Researcher: The target is a TIGR03618 family F420-dependent PPOX class oxidoreductase from a Chloroflexota bacterium.

Target sequence: MTDTRSAASALSSTVRAFLAEPRFATIATVGEDGSPHQAVVWYLLDDEGIVINSAVGRRWPADLVRDGRISVTVPDGTDGYRWVGLDGHVTVLTDQPTAQADIAAMARRYHTDRPDHAEAEIRRFQTQVRISFRVRVNAIHDHLD

Starting minibinder sequence: SKDGERKYFRIVAKVLYNKYKSDGSVSDEQAKKIIEEAAKILDLSEDEGELFVEVLKDVIKNN

A model of the two together, with the target as the first chain:
């Protein structure tokens, strides 16, 4: 197969810089009956794009395993006219060391100013079964000006 | 759908299998623990529990 890096829509430097901040993303998933479901999630950004993570037992990871279609909105948080939208499909990542490393990295990223809180959260996550999802982006909606 | 539910249960079964296995296998007692934990995590109904057991048996057989 050809270059998988190019299959993910290339994020511009402006979009990448926006997403590099630990913002809160809203994801949309497809329920069993086709109903839309939403959740607010942490994410990681790396060279391959966006990763999200959940404990098993919540609705949205079950949705994504059944139907991998996803839409992601990342608002600025202060300026309502600024946001990035990502449409795509997920790859399910079930390797537990990887999923645990992902949620640990997220906890540290979103609690930069409270590292002892992050470490307590990570210990709690280690008691859970976690799943990571790689968002393969096929459309970018850039509203950053 | 039953296919999507089986796929999700297989992911959970594989993760719990790897958590509980020893010496590359899972004993009957370990399988019982896997089923109990999955039922709690996923809040399984009786029918869902039966499907999970089917899925777990397949995971054990293929590992």
């Amino acid at each position: 197969m050809t270059d998988t890096r190019s299959a993910a829509s290339a994020l511009s430097s402006t979009v990448r810089a926006f997403l590099a901040e630990p913002r809160f993303a809203t994801i949309a998933t497809v329920g069993e009956d086709g109903s839309p479901h939403q959740a607010v999630v942490w994410y990681l950004l790396d060279d391959e794009g966006i990763v999200i993570n959940s404990a098993v037992g919540r609705r949205w990871p079950a949705d994504l395993v059944r139907d991998g279609r996803i839409s992601v909105t990342v608002p600025d948080g202060t300026d309502g006219y600024r946001w990035v939208g990502l449409d795509g499909h997920v790859t399910v990542l079930t390797d537990q060391p990887t999923a645990q490393a992902d949620i640990a990295a997220m906890a540290r990223r979103y609690h930069t100013d409270r590292p002892d809180h992050a470490e307590a959260e990570i210990r709690r996550f280690q008691t859970q079964v976690r799943i990571s999802f790689r968002v393969r982006v096929n459309a970018i909606h850039d509203h950053l000006d | 759908s039953k296919d999507g539910e089986r796929k999700y249960f297989r992911i959970v079964a594989k993760v719990l299998y790897n958590k509980y296995k020893s010496d590359g296998s899972v004993s009957d007692e370990q399988a019982k623990k896997i089923i109990e934990e999955a039922a709690k995590i996923l809040d399984l109904s009786e029918d869902e529990g039966e499907l999970f057991v089917e899925v777990l048996k397949d995971v054990i057989k293929n590992n």

Modeller: All structures and binding outcomes here are computed predictions, not measurements.

Researcher: The starting design is our reference. What happens with the binder changes K7F and V12W?

Modeller: This mutant is predicted to be strongly deleterious. In the reference, K7 and V12 on the binder's first helix rest against target V65 and V56, respectively. The mutant cannot be placed reliably. The aromatic rings may crowd those valines, but their effects cannot be separated.

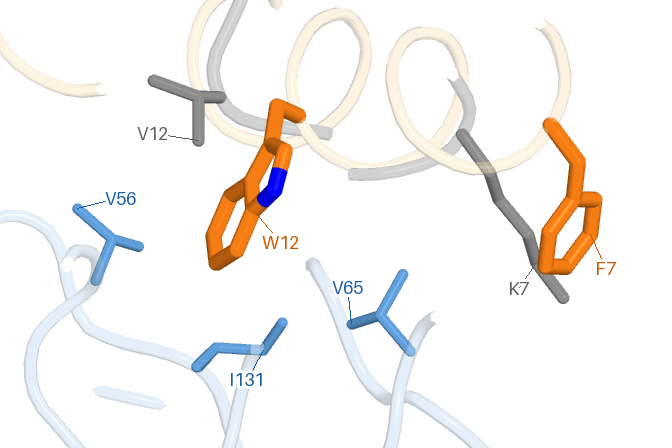
K7F and V12W near target V56, V65 and I131, with old side chains gray, new ones orange and target residues blue. Each close-up shows one of several predicted models, with close polar atoms joined by dashes; the text follows the consensus of the predictions, so the two can differ.

Researcher: What about Y8D, on the same helix?

Modeller: It is predicted to be strongly deleterious. Binder Y8 lies against target A62 and V65 and hydrogen-bonds to the backbone of G57. With aspartate, no dependable binding arrangement emerges. A short, charged side chain probably can neither cover that nonpolar patch nor reach the backbone.

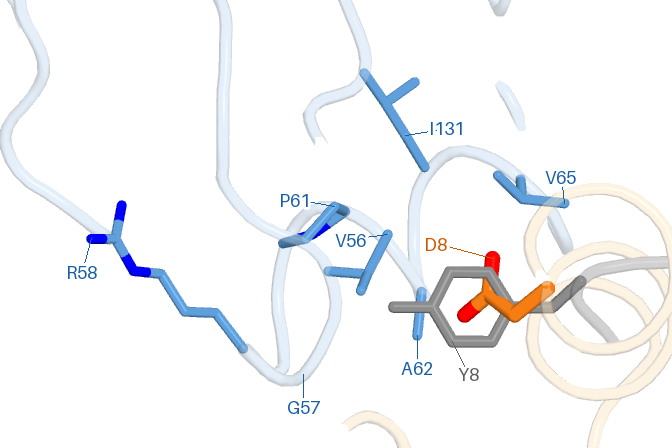
Y8D laid onto the reference pose, near target G57, A62 and V65.

Researcher: And G4F, earlier in that helix?

Modeller: The change is predicted to be deleterious. Binder G4 only grazes target R66, and phenylalanine leaves the binder's placement uncertain. There may be too little room for a ring.

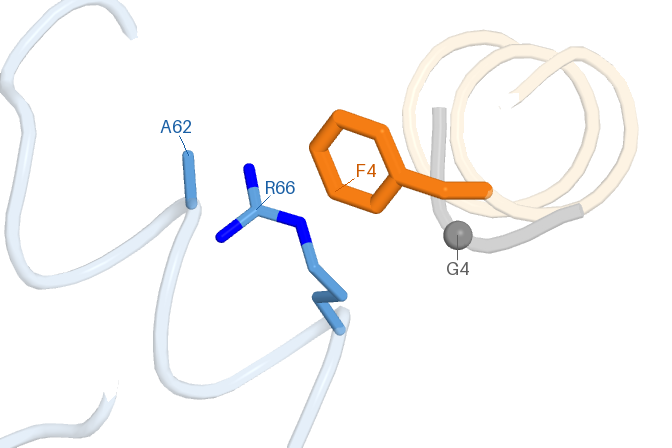
G4F beside target A62 and R66.

Researcher: How do G4E and K7M fare together?

Modeller: They are predicted to be strongly deleterious. The reference brushes target R66 with G4 and meets V65 with K7, whereas the mutant has no trustworthy placement. Glutamate might seem a natural partner for arginine, but nothing here supports such a salt bridge.

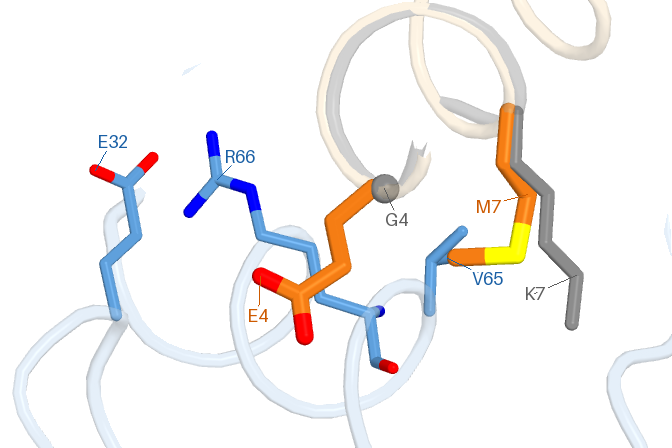
G4E and K7M laid onto the reference pose, near target E32, V65 and R66.

Researcher: What does E46K do, on the third helix?

Modeller: It is predicted to be beneficial, and this mutant becomes the reference. Neither glutamate nor lysine keeps a contact with the target, so contacts do not explain why reversing this charge helps.

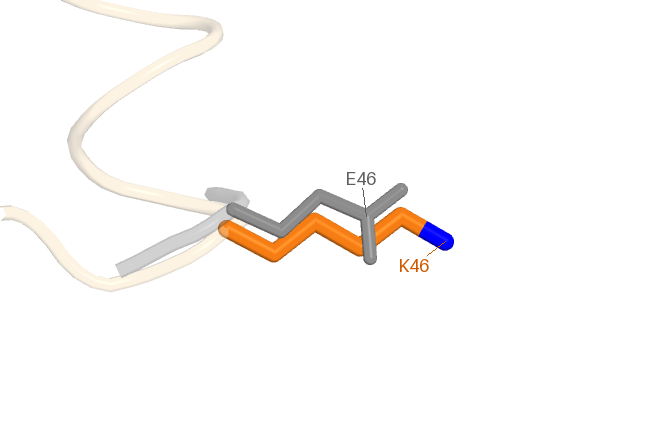
E46K, with no target residue close enough to draw.

Researcher: Keeping E46K, what about Y8W with V12E?

Modeller: That pair is predicted to be strongly deleterious, and the binder's position becomes uncertain. Tryptophan lacks the tyrosine hydroxyl that presumably bonds to target G57, while glutamate puts a charge where binder V12 meets the nonpolar target V56. Either could be responsible.

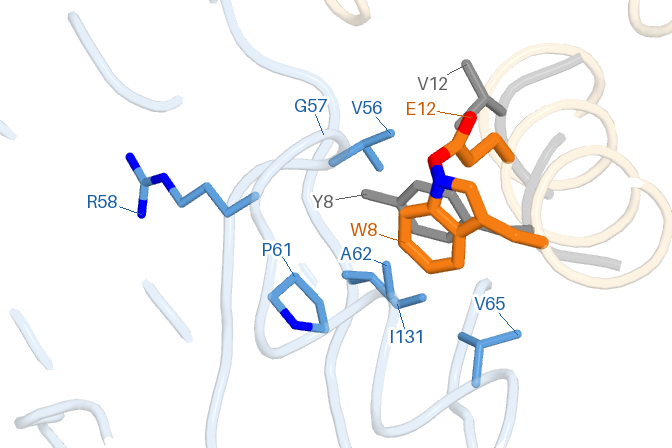
Y8W and V12E near target V56, G57, A62 and V65.

Researcher: Suppose V12E comes with L16M instead?

Modeller: This too is predicted to be strongly deleterious. Binder L16, on the first helix, only skims target V129 in the reference, and the mutant yields no reliable complex. Sharing V12E with the previous mutant suggests that charge suits target V56 poorly, though neither mutant isolates it.

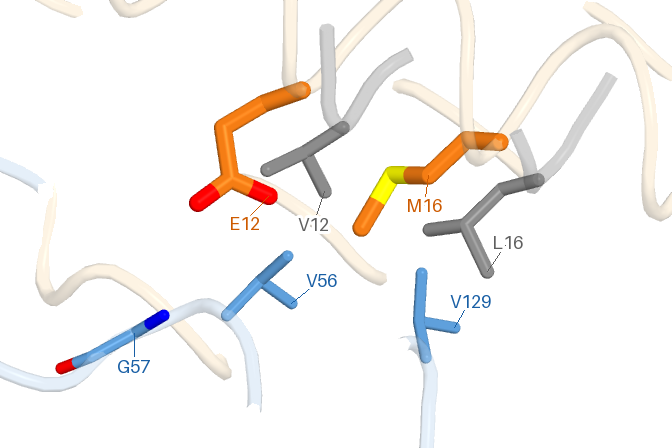
V12E and L16M near target V56, G57 and V129.

Researcher: What about V15Y, also on the first helix?

Modeller: It is predicted to be deleterious. Tyrosine sits against target Q96 and V129 just as valine does. The unchanged partners leave the result unexplained, although the larger side chain may fit less comfortably.

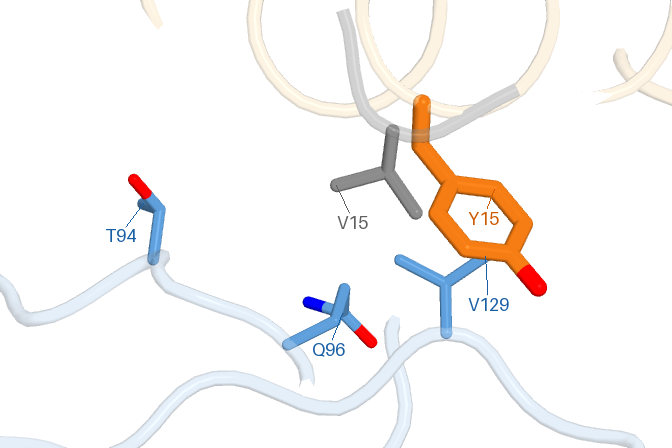
V15Y beside target T94, Q96 and V129.

Researcher: And K19R on the first helix, with L42M on the second?

Modeller: Together they are predicted to be strongly beneficial, and both enter the reference. Binder K19 has no lasting target contact, but arginine hydrogen-bonds to the backbone of target Q128. Methionine keeps leucine's contact with target V56. Arginine's reach and hydrogen-bond donors plausibly help, though flexible methionine may also fit better.

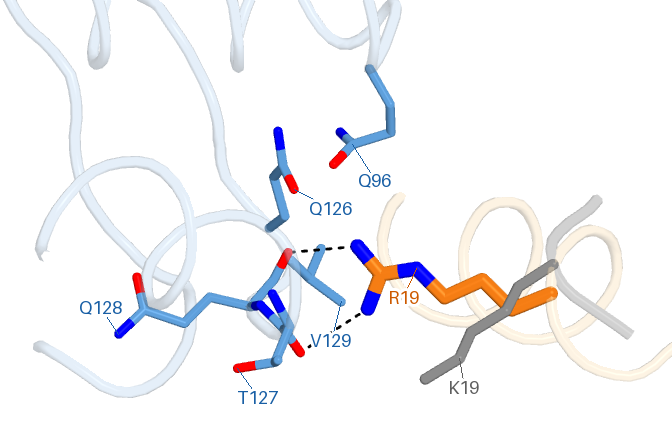
K19R near target Q126, T127, Q128 and V129.

Researcher: What follows from D47K, on the third helix?

Modeller: It is predicted to be neutral, so the reference keeps D47. Neither residue engages the target steadily. Set beside E46K, this suggests that added positive charge does not help everywhere.

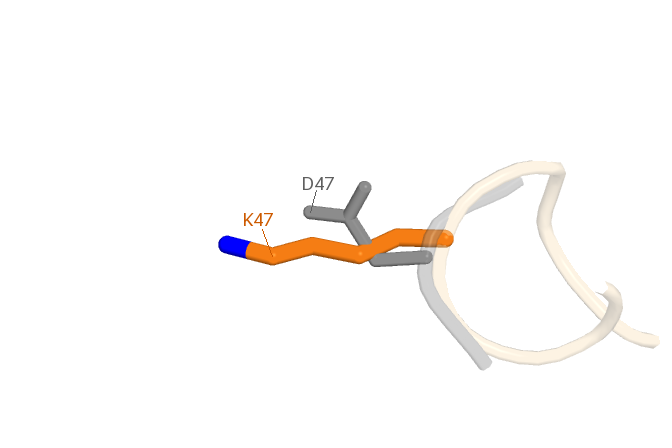
D47K, with no target residue near enough to show.

Researcher: What if the first helix takes G4A and K7A?

Modeller: The mutant is predicted to be strongly deleterious. Binder A4 now rests against target R66, but A7 loses lysine's contact with target V65. On the second helix, binder I41 also loses target V56. The new contact apparently cannot offset these losses, and the binder may have shifted.

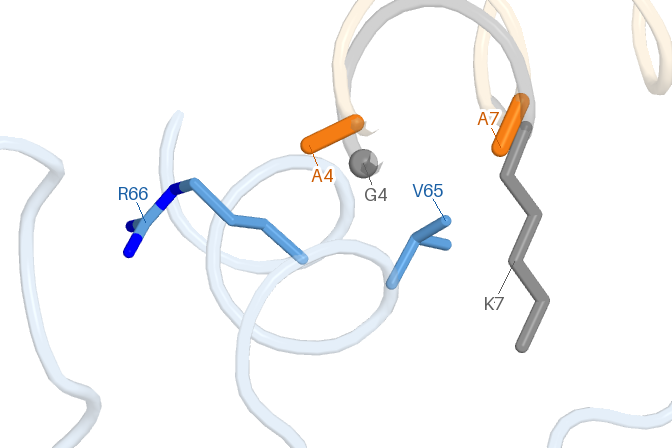
G4A and K7A beside target V65 and R66.

Researcher: How about S1R, at the binder's amino terminus, with V12A?

Modeller: These changes are predicted to be deleterious. Serine's faint contact with target R66 gives way to an arginine with no regular partner. Binder A12 scarcely reaches target V56, and binder I41 loses its contact there too. Thinner hydrophobic cover over V56 is a likely cost, though S1R may contribute.

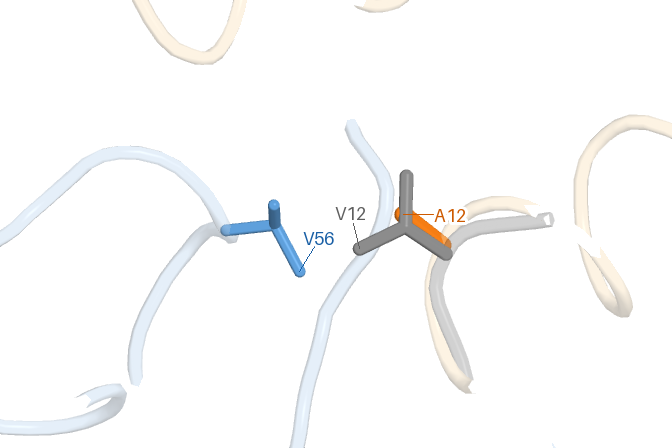
V12A beside target V56.

Researcher: And K7R with I41R?

Modeller: The combination is predicted to be deleterious. Binder R7 trades lysine's packing against target V65 for hydrogen bonds to the backbone of V65 and R66. Binder R41 still meets target V56 and adds a bond to the T127 backbone, but binder M42 loses V56. The new bonds may not repay the lost packing.

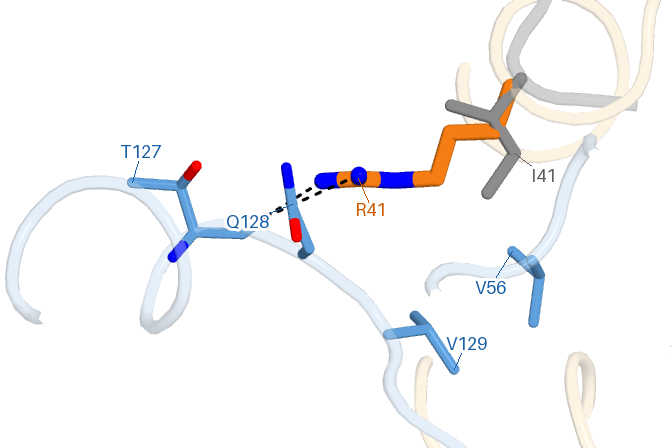
I41R near target V56, T127, Q128 and V129.

Researcher: What do K7E and L16V do?

Modeller: They are predicted to be strongly deleterious. Binder E7 still lies against target V65, and binder Y8 gains target P61. However, L16 sits against target V129 in the current reference, and the shorter valine hardly reaches it. That loss could matter, as could negative charge near the target's backbone carbonyls.

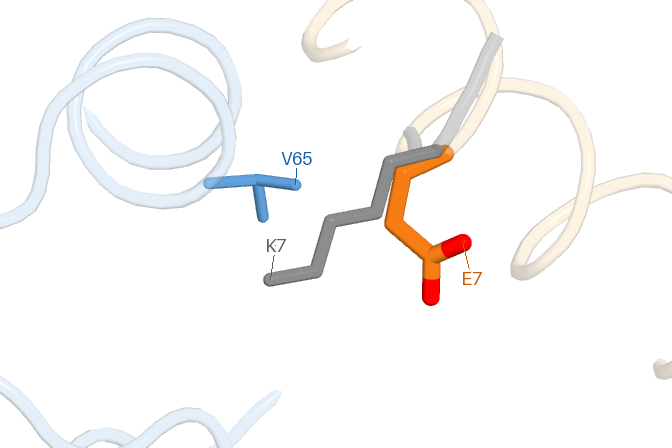
K7E beside target V65.

Researcher: What about V15A with I41Q?

Modeller: This mutant is predicted to be beneficial and becomes the reference. Binder A15 retains valine's contacts with target Q96 and V129. Binder Q41 gives up isoleucine's contact with target V56, instead lying against Q128 and hydrogen-bonding to the backbone of T127 and V129. Binder Y8 also gains target P61. Glutamine's amide can both donate and accept hydrogen bonds, which probably suits this loop, and alanine may allow a closer approach. Neither change can be credited alone.

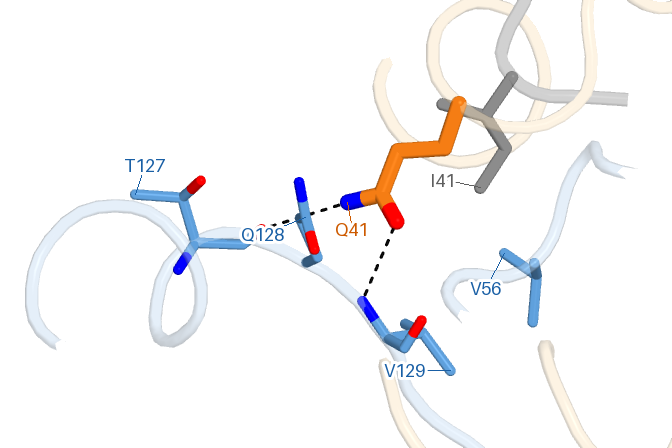
I41Q near target V56, T127, Q128 and V129.

Researcher: And V53A with K57E, on the third helix?

Modeller: They are predicted to be neutral and are not kept. Neither position contacts the target consistently before or after, which fits the lack of effect.

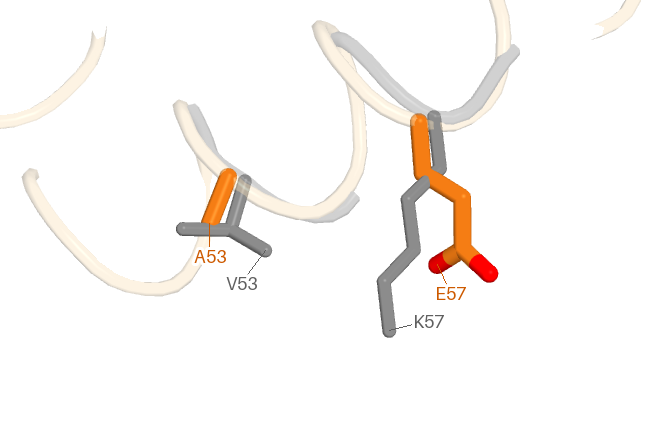
V53A and K57E, with no target residue close enough to draw.

Researcher: Which design comes out best overall?

Modeller: The one carrying V15A, K19R, I41Q, L42M and E46K. Relative to the start, this set is predicted to be strongly beneficial, and the interface is modelled with confidence.

Final sequence: SKDGERKYFRIVAKALYNRYKSDGSVSDEQAKKIIEEAAKQMDLSKDEGELFVEVLKDVIKNN

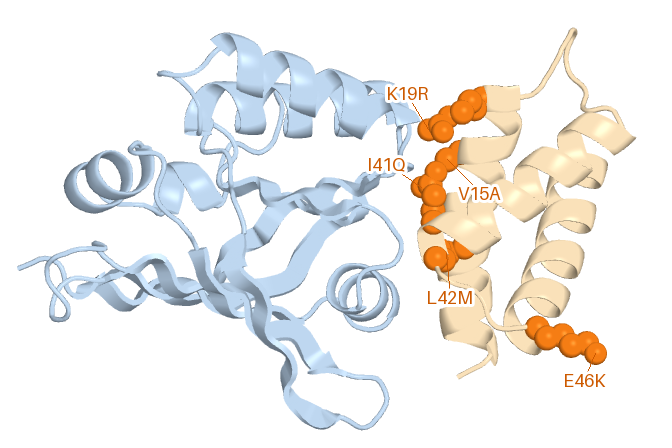
The whole final complex, with the target pale blue, the binder pale orange and side chains that differ from the start as orange spheres.

Researcher: So what does this target want from a binder?

Modeller: The predictions favor a first helix that covers the target's nonpolar patches. Binder Y8 is central, touching target V56, P61, A62, V65 and I131 while bonding to the G57 backbone. Binder I11, never varied, meets target V65, T94 and I131. Lysine is favored at position 7, offering target V65 both packing and a backbone hydrogen bond. Medium-sized hydrophobic residues suit positions 12 and 42 against target V56, and position 16 against V129, while position 15 appears best kept small.

Around that core, they favor polar side chains that reach the target backbone from T127 to V129, namely arginine at 19 and glutamine at 41, although each arrives alongside another change. Binder S1 adds a backbone hydrogen bond to target E32, and lysine is favored at 46 without an evident contact.

They argue against replacing binder Y8 or placing large aromatics at 4 or 15. On the less direct evidence of paired changes, they also disfavor replacing K7, shortening L16, or making position 12 bulky, acidic or tiny. Extra hydrogen bonds alone do not guarantee better predicted binding.